# Side chains at the interface of a minibinder and an XRE-family regulator

The surface covered by this minibinder consisted of an exposed β-strand and the loops around it, with nonpolar side chains set among charged ones. It belonged to a Micrococcales transcriptional regulator with an XRE-family helix-turn-helix domain. All structures and effects on binding described here were computed, and none was measured.

Target sequence: MSADAETEETLGSRIRSARELRGLTLRRLASTTGLSSGFISQLENDRSNASVASLKNLATALGVSTAELIEGGIKESRGVLRRADRRSITMADGLTKFILTKAPLRNLEICTADIEPGGSTGAQHYFHGNSQEFVLCLKGRVELYLADEVHILEPGDSIEYVSSTEHGLRNLDRETAEVLWVVSPPTS

Starting sequence of the 94-residue binder: SSKSFTVDYAGISFSVKLEQDENGIVHQYADAKGPGKELKELAIEKVLEEFKDDVDAINKVKDPKEILRLMNQLFEKIAEYAADLLQLLFELFQ

Structure prediction before any mutation:
């Protein structure tokens, strides 16, 4: 194969790498995406092309963004994000999020959230994503609803869950709480 | 019903509000303060255009509880989009 002198990333190689990282067989990925195992094998070997719909299905099943699948991942550091340079989102319900991952997002969305006394996220429920979420309490104390369970997180406590599970975070204490929030892949 | 957020970045404050009027129709409003007139105008235009169809879809729903659920969901999407957009536009105009 003279035209392929190196093992450069291709769409097919990124699909295979993501599948293997997740421990998925071709059959399991085919079942999840509605594609045949043969078609996915051909895609992975760069012997076929995928429609946009097929790429979106593959990205969802592999837990990566469509952009990462098409363009590849971040190849070099985006440098130090200084505290003063963070984007912040202030919401009326007593929650301020500080975005720690620069756009365009790839596999991770990471933020911290300051939650004032009485502040909350409200009930969160994502039907179209299977992102893993991770919450770590950094300061104060927070109550996390997860389905029909309630979990109290104190500084140093963490919990993982799937974003499609109904969840909500509240600060019922008198002091501002702070959490680290990680989502993979980003839900948007 | 009304929900709003403000994204702050690089001295720019970008705000969005989703609000039902007296007829129950959901509207999206955007505003920006700070330096960079062209940047602010483009940010407003991009956010309003990006989510126009989503707002139109909500206005076809009849169930008040479902409308509120969809507004909350869309609100989160707009906030994340706006935070990313503001960073990207700021870098473009540097």
């Amino acid at each position: 194969m003279s035209a392929d002198a190196e093992t450069e990333e291709t769409l097919g190689s990124r699909i295979r790498s993501a599948r293997e990282l997740r421990g998925l067989t071709l059959r399991r990925l085919a079942s999840t995406t509605g594609l045949s195992s043969g078609f996915i094998s051909q895609l992975e070997n760069d012997r076929s092309n995928a429609s946009v719909a097929s790429l979106k299905n593959l990205a969802t099943a592999l837990g990566v963004s469509t952009a990462e699948l098409i363009e590849g991942g971040i190849k070099e550091s985006r440098g130090v994000l200084r505290r003063a340079d963070r984007r912040s989102i202030t919401m009326a319900d007593g929650l301020t999020k500080f975005i720690l991952t620069k756009a365009p997002l790839r596999n991770l969305e990471i933020c911290t959230a300051d939650i004032e006394p009485g502040g909350s996220t409200g009930a969160q429920h994502y039907f179209h994503g299977n992102s893993q979420e991770f919450v770590l309490c950094l300061k104060g104390r927070v109550e996390l609803y997860l389905a029909d369970e309630v979990h109290i997180l104190e500084p140093g406590d963490s919990i993982e869950y799937v974003s499609s599970t109904e969840h909500g975070l509240r600060n019922l204490d008198r002091e501002t709480a702070e959490v680290l929030w990680v989502v993979s892949p980003p839900t948007s | 019903s009304s929900k709003s957020f403000t994204v702050d970045y690089a001295g720019i404050s970008f705000s969005v509000k989703l609000e039902q009027d007296e007829n129950g129709i959901v509207h999206q409003y955007a505003d920006a303060k700070g330096p960079g007139k062209e940047l602010k105008e483009l940010a407003i235009e991009k956010v309003l255009e990006e989510f126009k169809d989503d707002v139109d879809a909500i206005n076809k729903v009849k169930d008040p509880k479902e409308i509120l659920r969809l507004m909350n969901q869309l609100f989160e999407k707009i906030a994340e989009y706006a935070a990313d957009l503001l960073q990207l536009l700021f870098e473009l105009f540097q």

In the starting model, the binder's first strand paired with the target's strand, Thr6 and Asp8 making backbone hydrogen bonds to target Thr90 and Ser88. Binder Phe5 and Val7 gathered around target Ile89, together with Ala79 and Ala83 from the binder's second helix. That helix also reached target Arg87, Lys102, Ala103 and Phe127. Each mutant was built on and compared with the current lead, initially this design.

## 1. F5L

F5L reduced predicted binding. Leucine on the binder's first strand still touched target Ile89, as phenylalanine had, so no lost partner explained the result. The smaller side chain may have covered this nonpolar patch less fully.

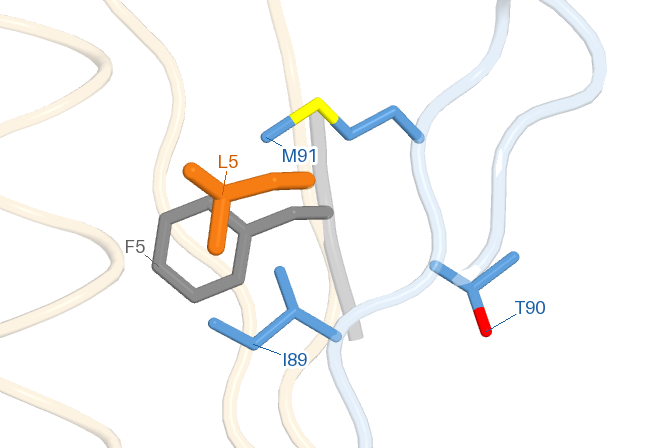
F5L beside target Ile89, Thr90 and Met91, with the old side chain gray, the new one orange and target residues blue. The close-ups each come from a single predicted structure, whose polar contacts are dashed; a bond that most other predictions lack is treated as absent in the text.

## 2. R69F/A83E

Predicted affinity decreased sharply with R69F/A83E, and no reliable binding pose emerged. On the binder's second helix, Arg69 had rested against target Phe127, while Ala83 had contacted target Ile89 and Arg87. A long, charged glutamate probably fitted poorly beside Ile89, although either substitution could have been responsible.

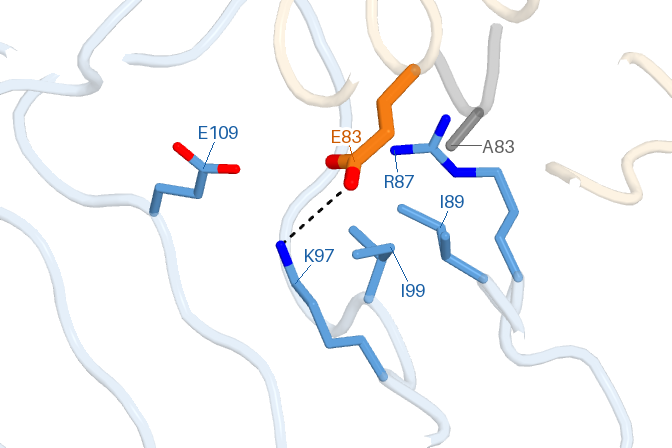
A83E among target Arg87, Ile89, Lys97, Ile99 and Glu109.

## 3. Y9W/L88V

Y9W/L88V greatly reduced predicted binding. Binder Tyr9 had lain against target Arg87, and binder Leu88 against target Ala103, but the mutant could not be placed with confidence. The larger ring, the shorter helix side chain or both may have disturbed this end of the interface.

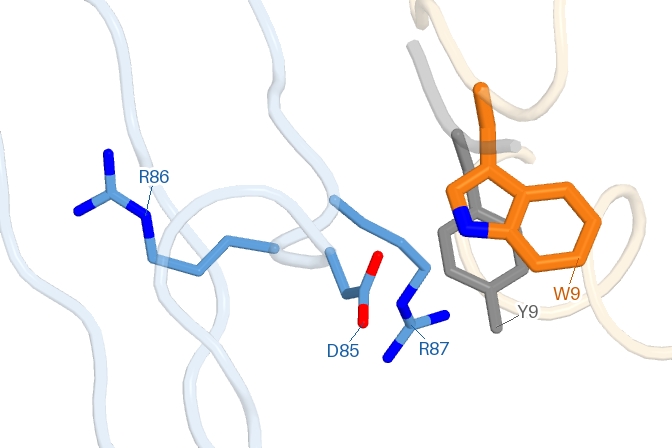
Y9W near target Asp85, Arg86 and Arg87.

## 4. V7A/A83L

With V7A/A83L, predicted affinity decreased steeply, leaving the binder's position uncertain. Both original residues had touched target Ile89, one from the strand and one from the helix. Alanine may have left a gap, or leucine may have crowded the site; the pair did not distinguish these possibilities.

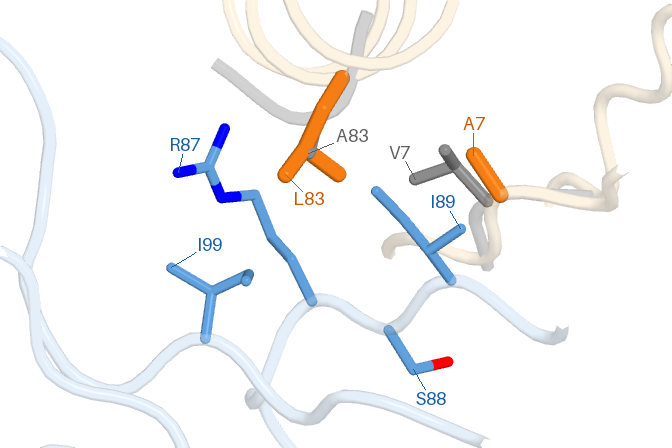
V7A and A83L with target Arg87, Ser88, Ile89 and Ile99.

## 5. F5V

F5V caused a large decrease in predicted affinity. Valine kept the contact with target Ile89, but binder Val7 and Ala79 lost theirs. Although valine generally suits a β-strand, it was perhaps too short to hold the surrounding cluster together.

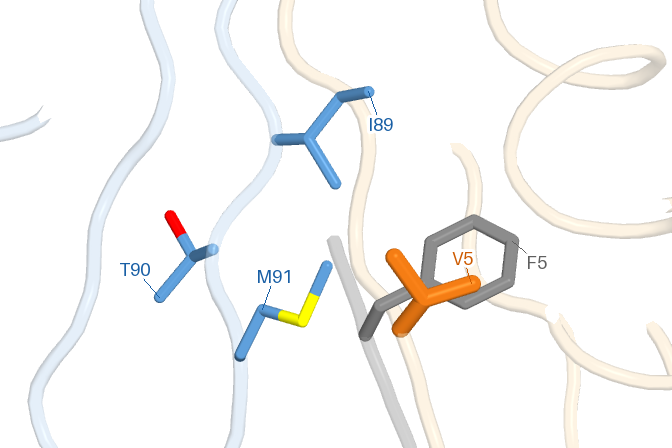
F5V next to target Ile89, Thr90 and Met91.

## 6. F5D

Predicted binding was severely reduced by F5D, and the model offered no dependable pose. A short, charged side chain replaced the ring that had covered target Ile89. Removing water from a carboxylate is costly, and a nonpolar partner presumably offered little in return. The starting design remained the current lead.

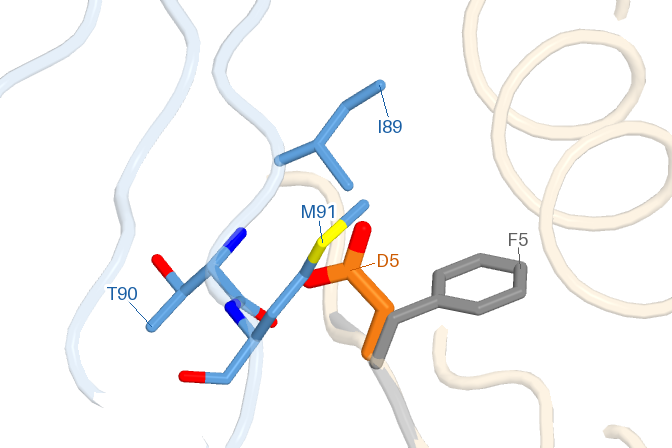
F5D laid onto the earlier design's pose, beside target Ile89, Thr90 and Met91.

## 7. F75I/D84N

F75I/D84N improved predicted binding and became the current lead. On the binder's second helix, Phe75 had made no consistent target contact, whereas Ile75 grazed target Met91, which binder Phe5 now also met. Binder Asn84 replaced the aspartate's salt bridge to target Arg87 with a hydrogen bond and stayed against target Ala103. Closer nonpolar packing around Met91 was a plausible benefit, but neither substitution was tested alone.

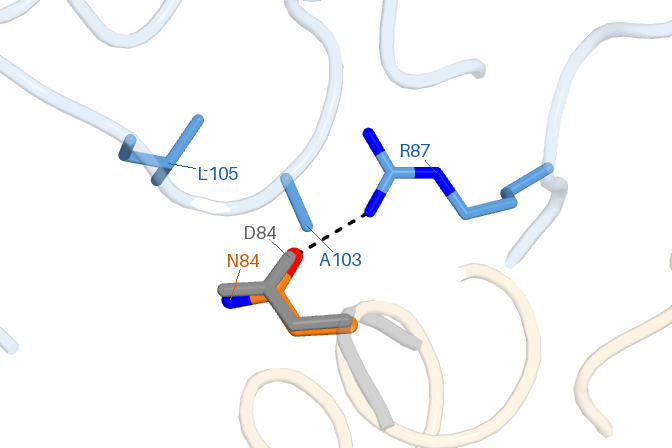
D84N with target Arg87, Ala103 and Leu105.

## 8. Y9Q/Q73I

Y9Q/Q73I strongly reduced predicted binding. Binder Gln9 still lay against target Arg87, while position 73 traded a faint contact with target Phe127 for packing against target Tyr126. Binder Glu91 gained a salt bridge to target Lys102, but binder Asn84 lost its hydrogen bond to Arg87, and binder Leu88 parted from target Ala103. New contacts thus did not guarantee a better design, and the cost could not be assigned to one substitution.

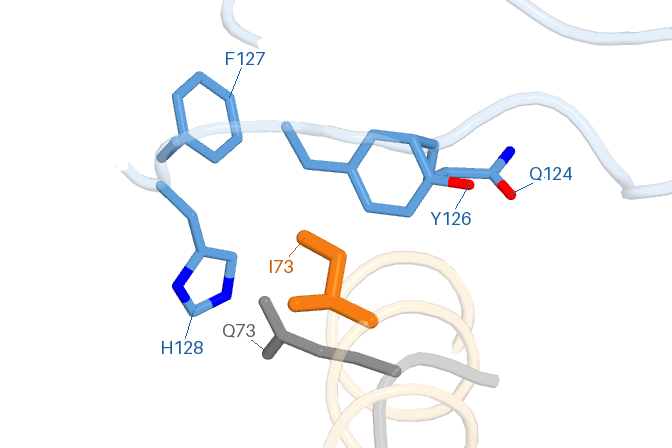
Q73I beside target Gln124, Tyr126, Phe127 and His128.

## 9. N84F

Predicted affinity decreased with N84F. Phenylalanine retained the contact with target Ala103 but could not hydrogen-bond to target Arg87, and binder Leu88 lost touch with Ala103. The bulky ring may have disrupted the fit of the neighboring helical turn.

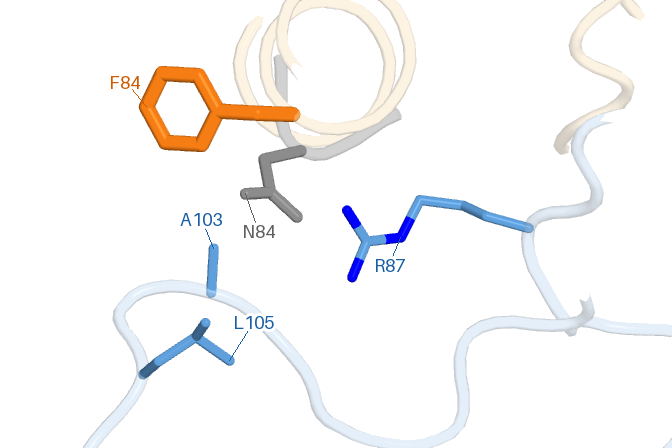
N84F near target Arg87, Ala103 and Leu105.

## 10. F14L/Q87E

F14L/Q87E reduced predicted binding. Position 14, on the binder's second strand, had no regular target partner before or after. Binder Glu87 formed a salt bridge with target Arg87 in place of glutamine's hydrogen bond and still bonded to the backbone of target Ala103, but it no longer packed against target Lys102 or Ala103. That loss may have outweighed the charge pairing, or F14L may have unsettled the binder's own fold.

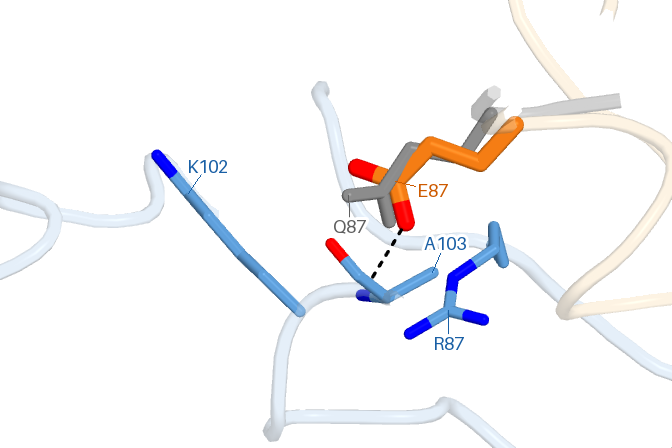
Q87E with target Arg87, Lys102 and Ala103.

## 11. Q87F

For Q87F, predicted affinity decreased. The ring lay against target Arg87 and Ala103 but gave up glutamine's hydrogen bonds to both, along with the contact to target Lys102. This suggested that the site favored a side chain able to combine packing with hydrogen bonding.

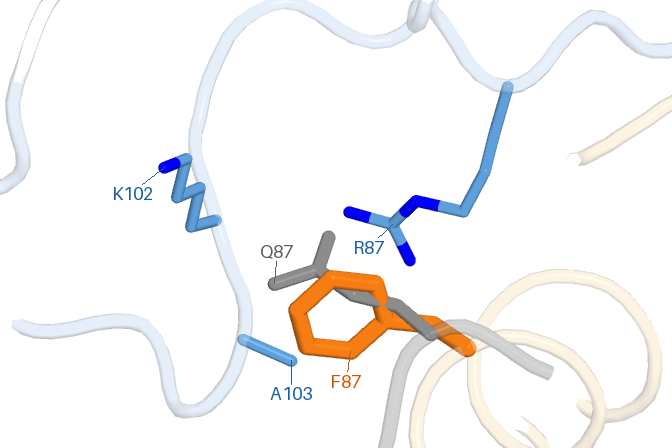
Q87F beside target Arg87, Lys102 and Ala103.

## 12. E76H

Predicted affinity increased with E76H, which joined F75I/D84N in the current lead. Glu76, on the binder's second helix, had only brushed target Met91, Thr121 and Tyr126. Histidine settled against them and hydrogen-bonded to the Thr121 backbone, its largely neutral ring probably suiting this partly nonpolar site better than a carboxylate. Elsewhere, binder Lys3 gained a salt bridge to target Asp93 and a hydrogen bond to target Gln124, which binder Arg69 now touched too.

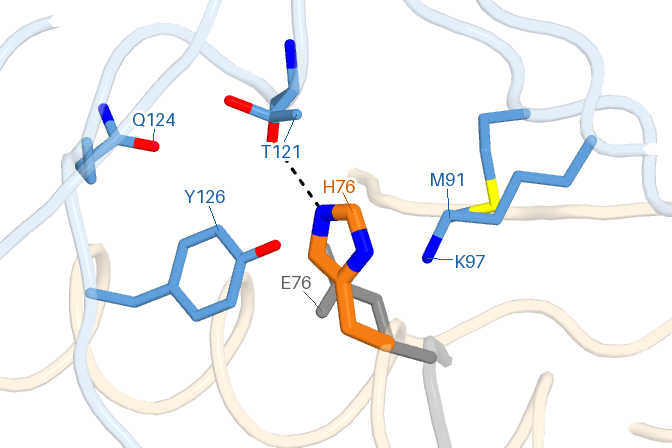
E76H among target Met91, Lys97, Thr121, Gln124 and Tyr126.

## 13. D31E

D31E left predicted binding essentially unchanged and was not carried forward. Neither side chain at this position on the binder's third strand made a lasting target contact, and the charge stayed the same.

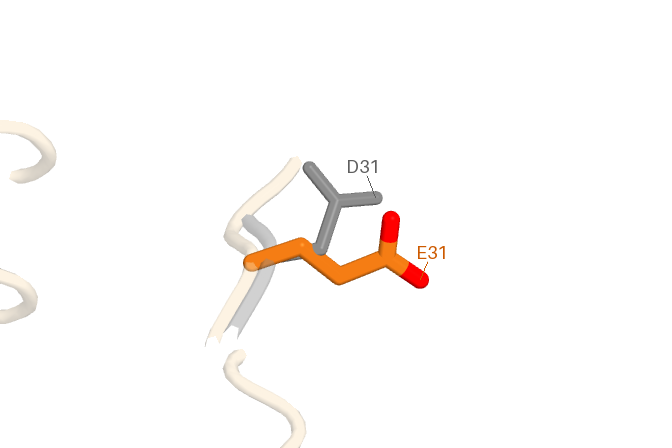
D31E, with no target residue close enough to be drawn.

## 14. F5R/T6R

Predicted binding was reduced for F5R/T6R. Binder Arg5 still reached target Ile89 and Met91, and Arg6 added packing to its backbone bond with target Thr90. Binder Glu80 and Ala83 gained packing against target Ile89 and Arg87, respectively. However, the binder's first strand lost the Lys3 salt bridge to target Asp93, the Ser4 backbone bond to target Ala92 and the Val7 contact with Ile89. Arginine's long hydrocarbon stem may have partly replaced the ring, while one or both new charges loosened the strand.

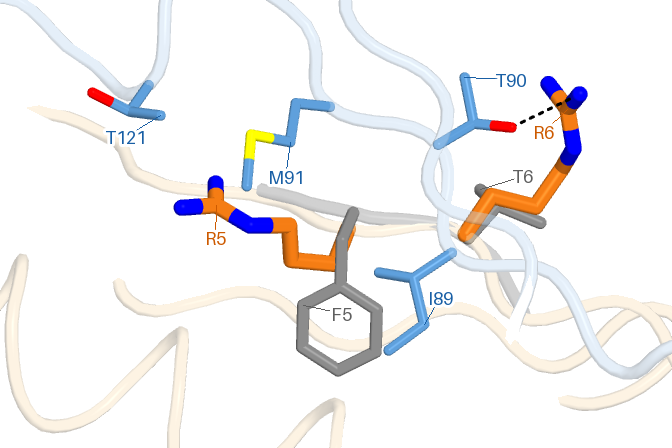
F5R and T6R with target Ile89, Thr90, Met91 and Thr121.

## 15. L88I

With L88I, predicted affinity stayed about level, and the current lead kept leucine. Isoleucine preserved the contact with target Ala103 and added one with target Pro104. This spot near the helix's end apparently accepted either isomer.

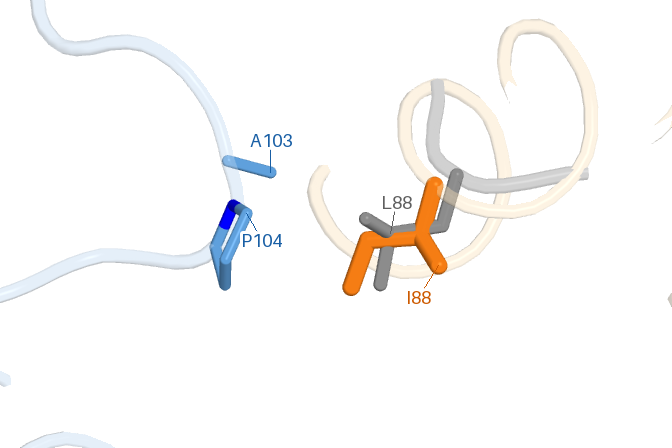
L88I next to target Ala103 and Pro104.

## 16. N84Q

N84Q made no appreciable difference to predicted binding and was not retained. In the current lead, binder Asn84 hydrogen-bonded to target Arg87 and Ser188 and touched target Ala103. Glutamine instead leaned on target Leu105, while binder Gln87 lost contact with target Lys102. The asparagine's hydrogen bonds therefore seemed replaceable.

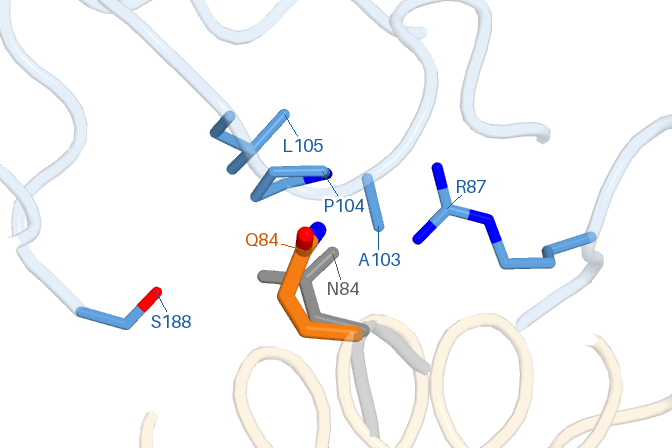
N84Q among target Arg87, Ala103, Pro104, Leu105 and Ser188.

## 17. T6Q/L68M

Predicted binding was effectively unchanged by T6Q/L68M, so the current lead stood. Binder Gln6 maintained the bond to target Thr90, as expected for an interaction between backbones. Binder Met68 met target Gln124 as leucine had, and a new hydrogen bond from binder Glu80 to target Thr187 brought no evident net gain.

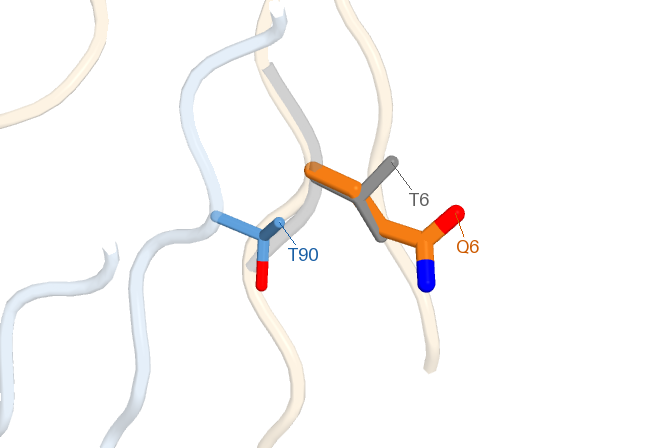
T6Q beside target Thr90.

## The final design and the target's preferences

The best design was mutant 12, carrying F75I/E76H/D84N. Its predicted binding was greatly improved over the start, and its interface was modelled with confidence.

Final sequence: SSKSFTVDYAGISFSVKLEQDENGIVHQYADAKGPGKELKELAIEKVLEEFKDDVDAINKVKDPKEILRLMNQLIHKIAEYAANLLQLLFELFQ

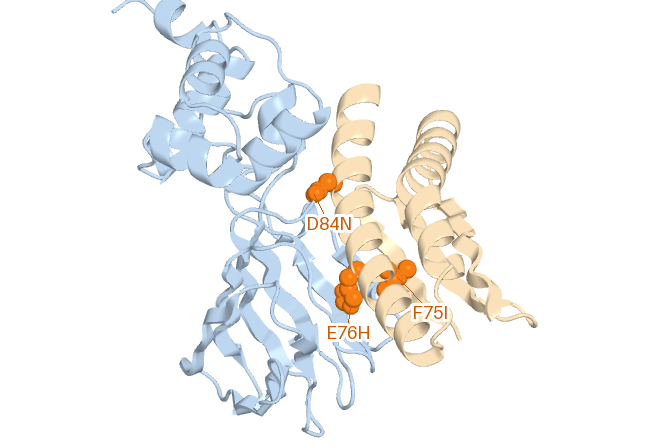
The whole final complex, with the target pale blue, the binder pale orange and the side chains of F75I/E76H/D84N as orange spheres.

The predictions favored a binder strand paired through positions 4, 6 and 8 with the backbone of target Ala92, Thr90 and Ser88. Beside it, they favored nonpolar cover for target Ile89 and Met91: a large ring at binder position 5, supported by Val7, Ile75 and the small Ala79 and Ala83. Of these side chains, only Phe5 was tested by single substitutions.

Along the binder helix, the preferred residues both packed and hydrogen-bonded: histidine at 76 toward target Thr121 and Tyr126, and glutamine at 87 toward target Arg87 and Ala103. Binder position 84 accepted either amide, and 88 accepted leucine or isoleucine.

The predictions argued against smaller or charged residues at binder position 5 and phenylalanine at 84 or 87. Enlarging Ala83 or replacing Tyr9 in the binder also looked best avoided, although that evidence came only from paired substitutions.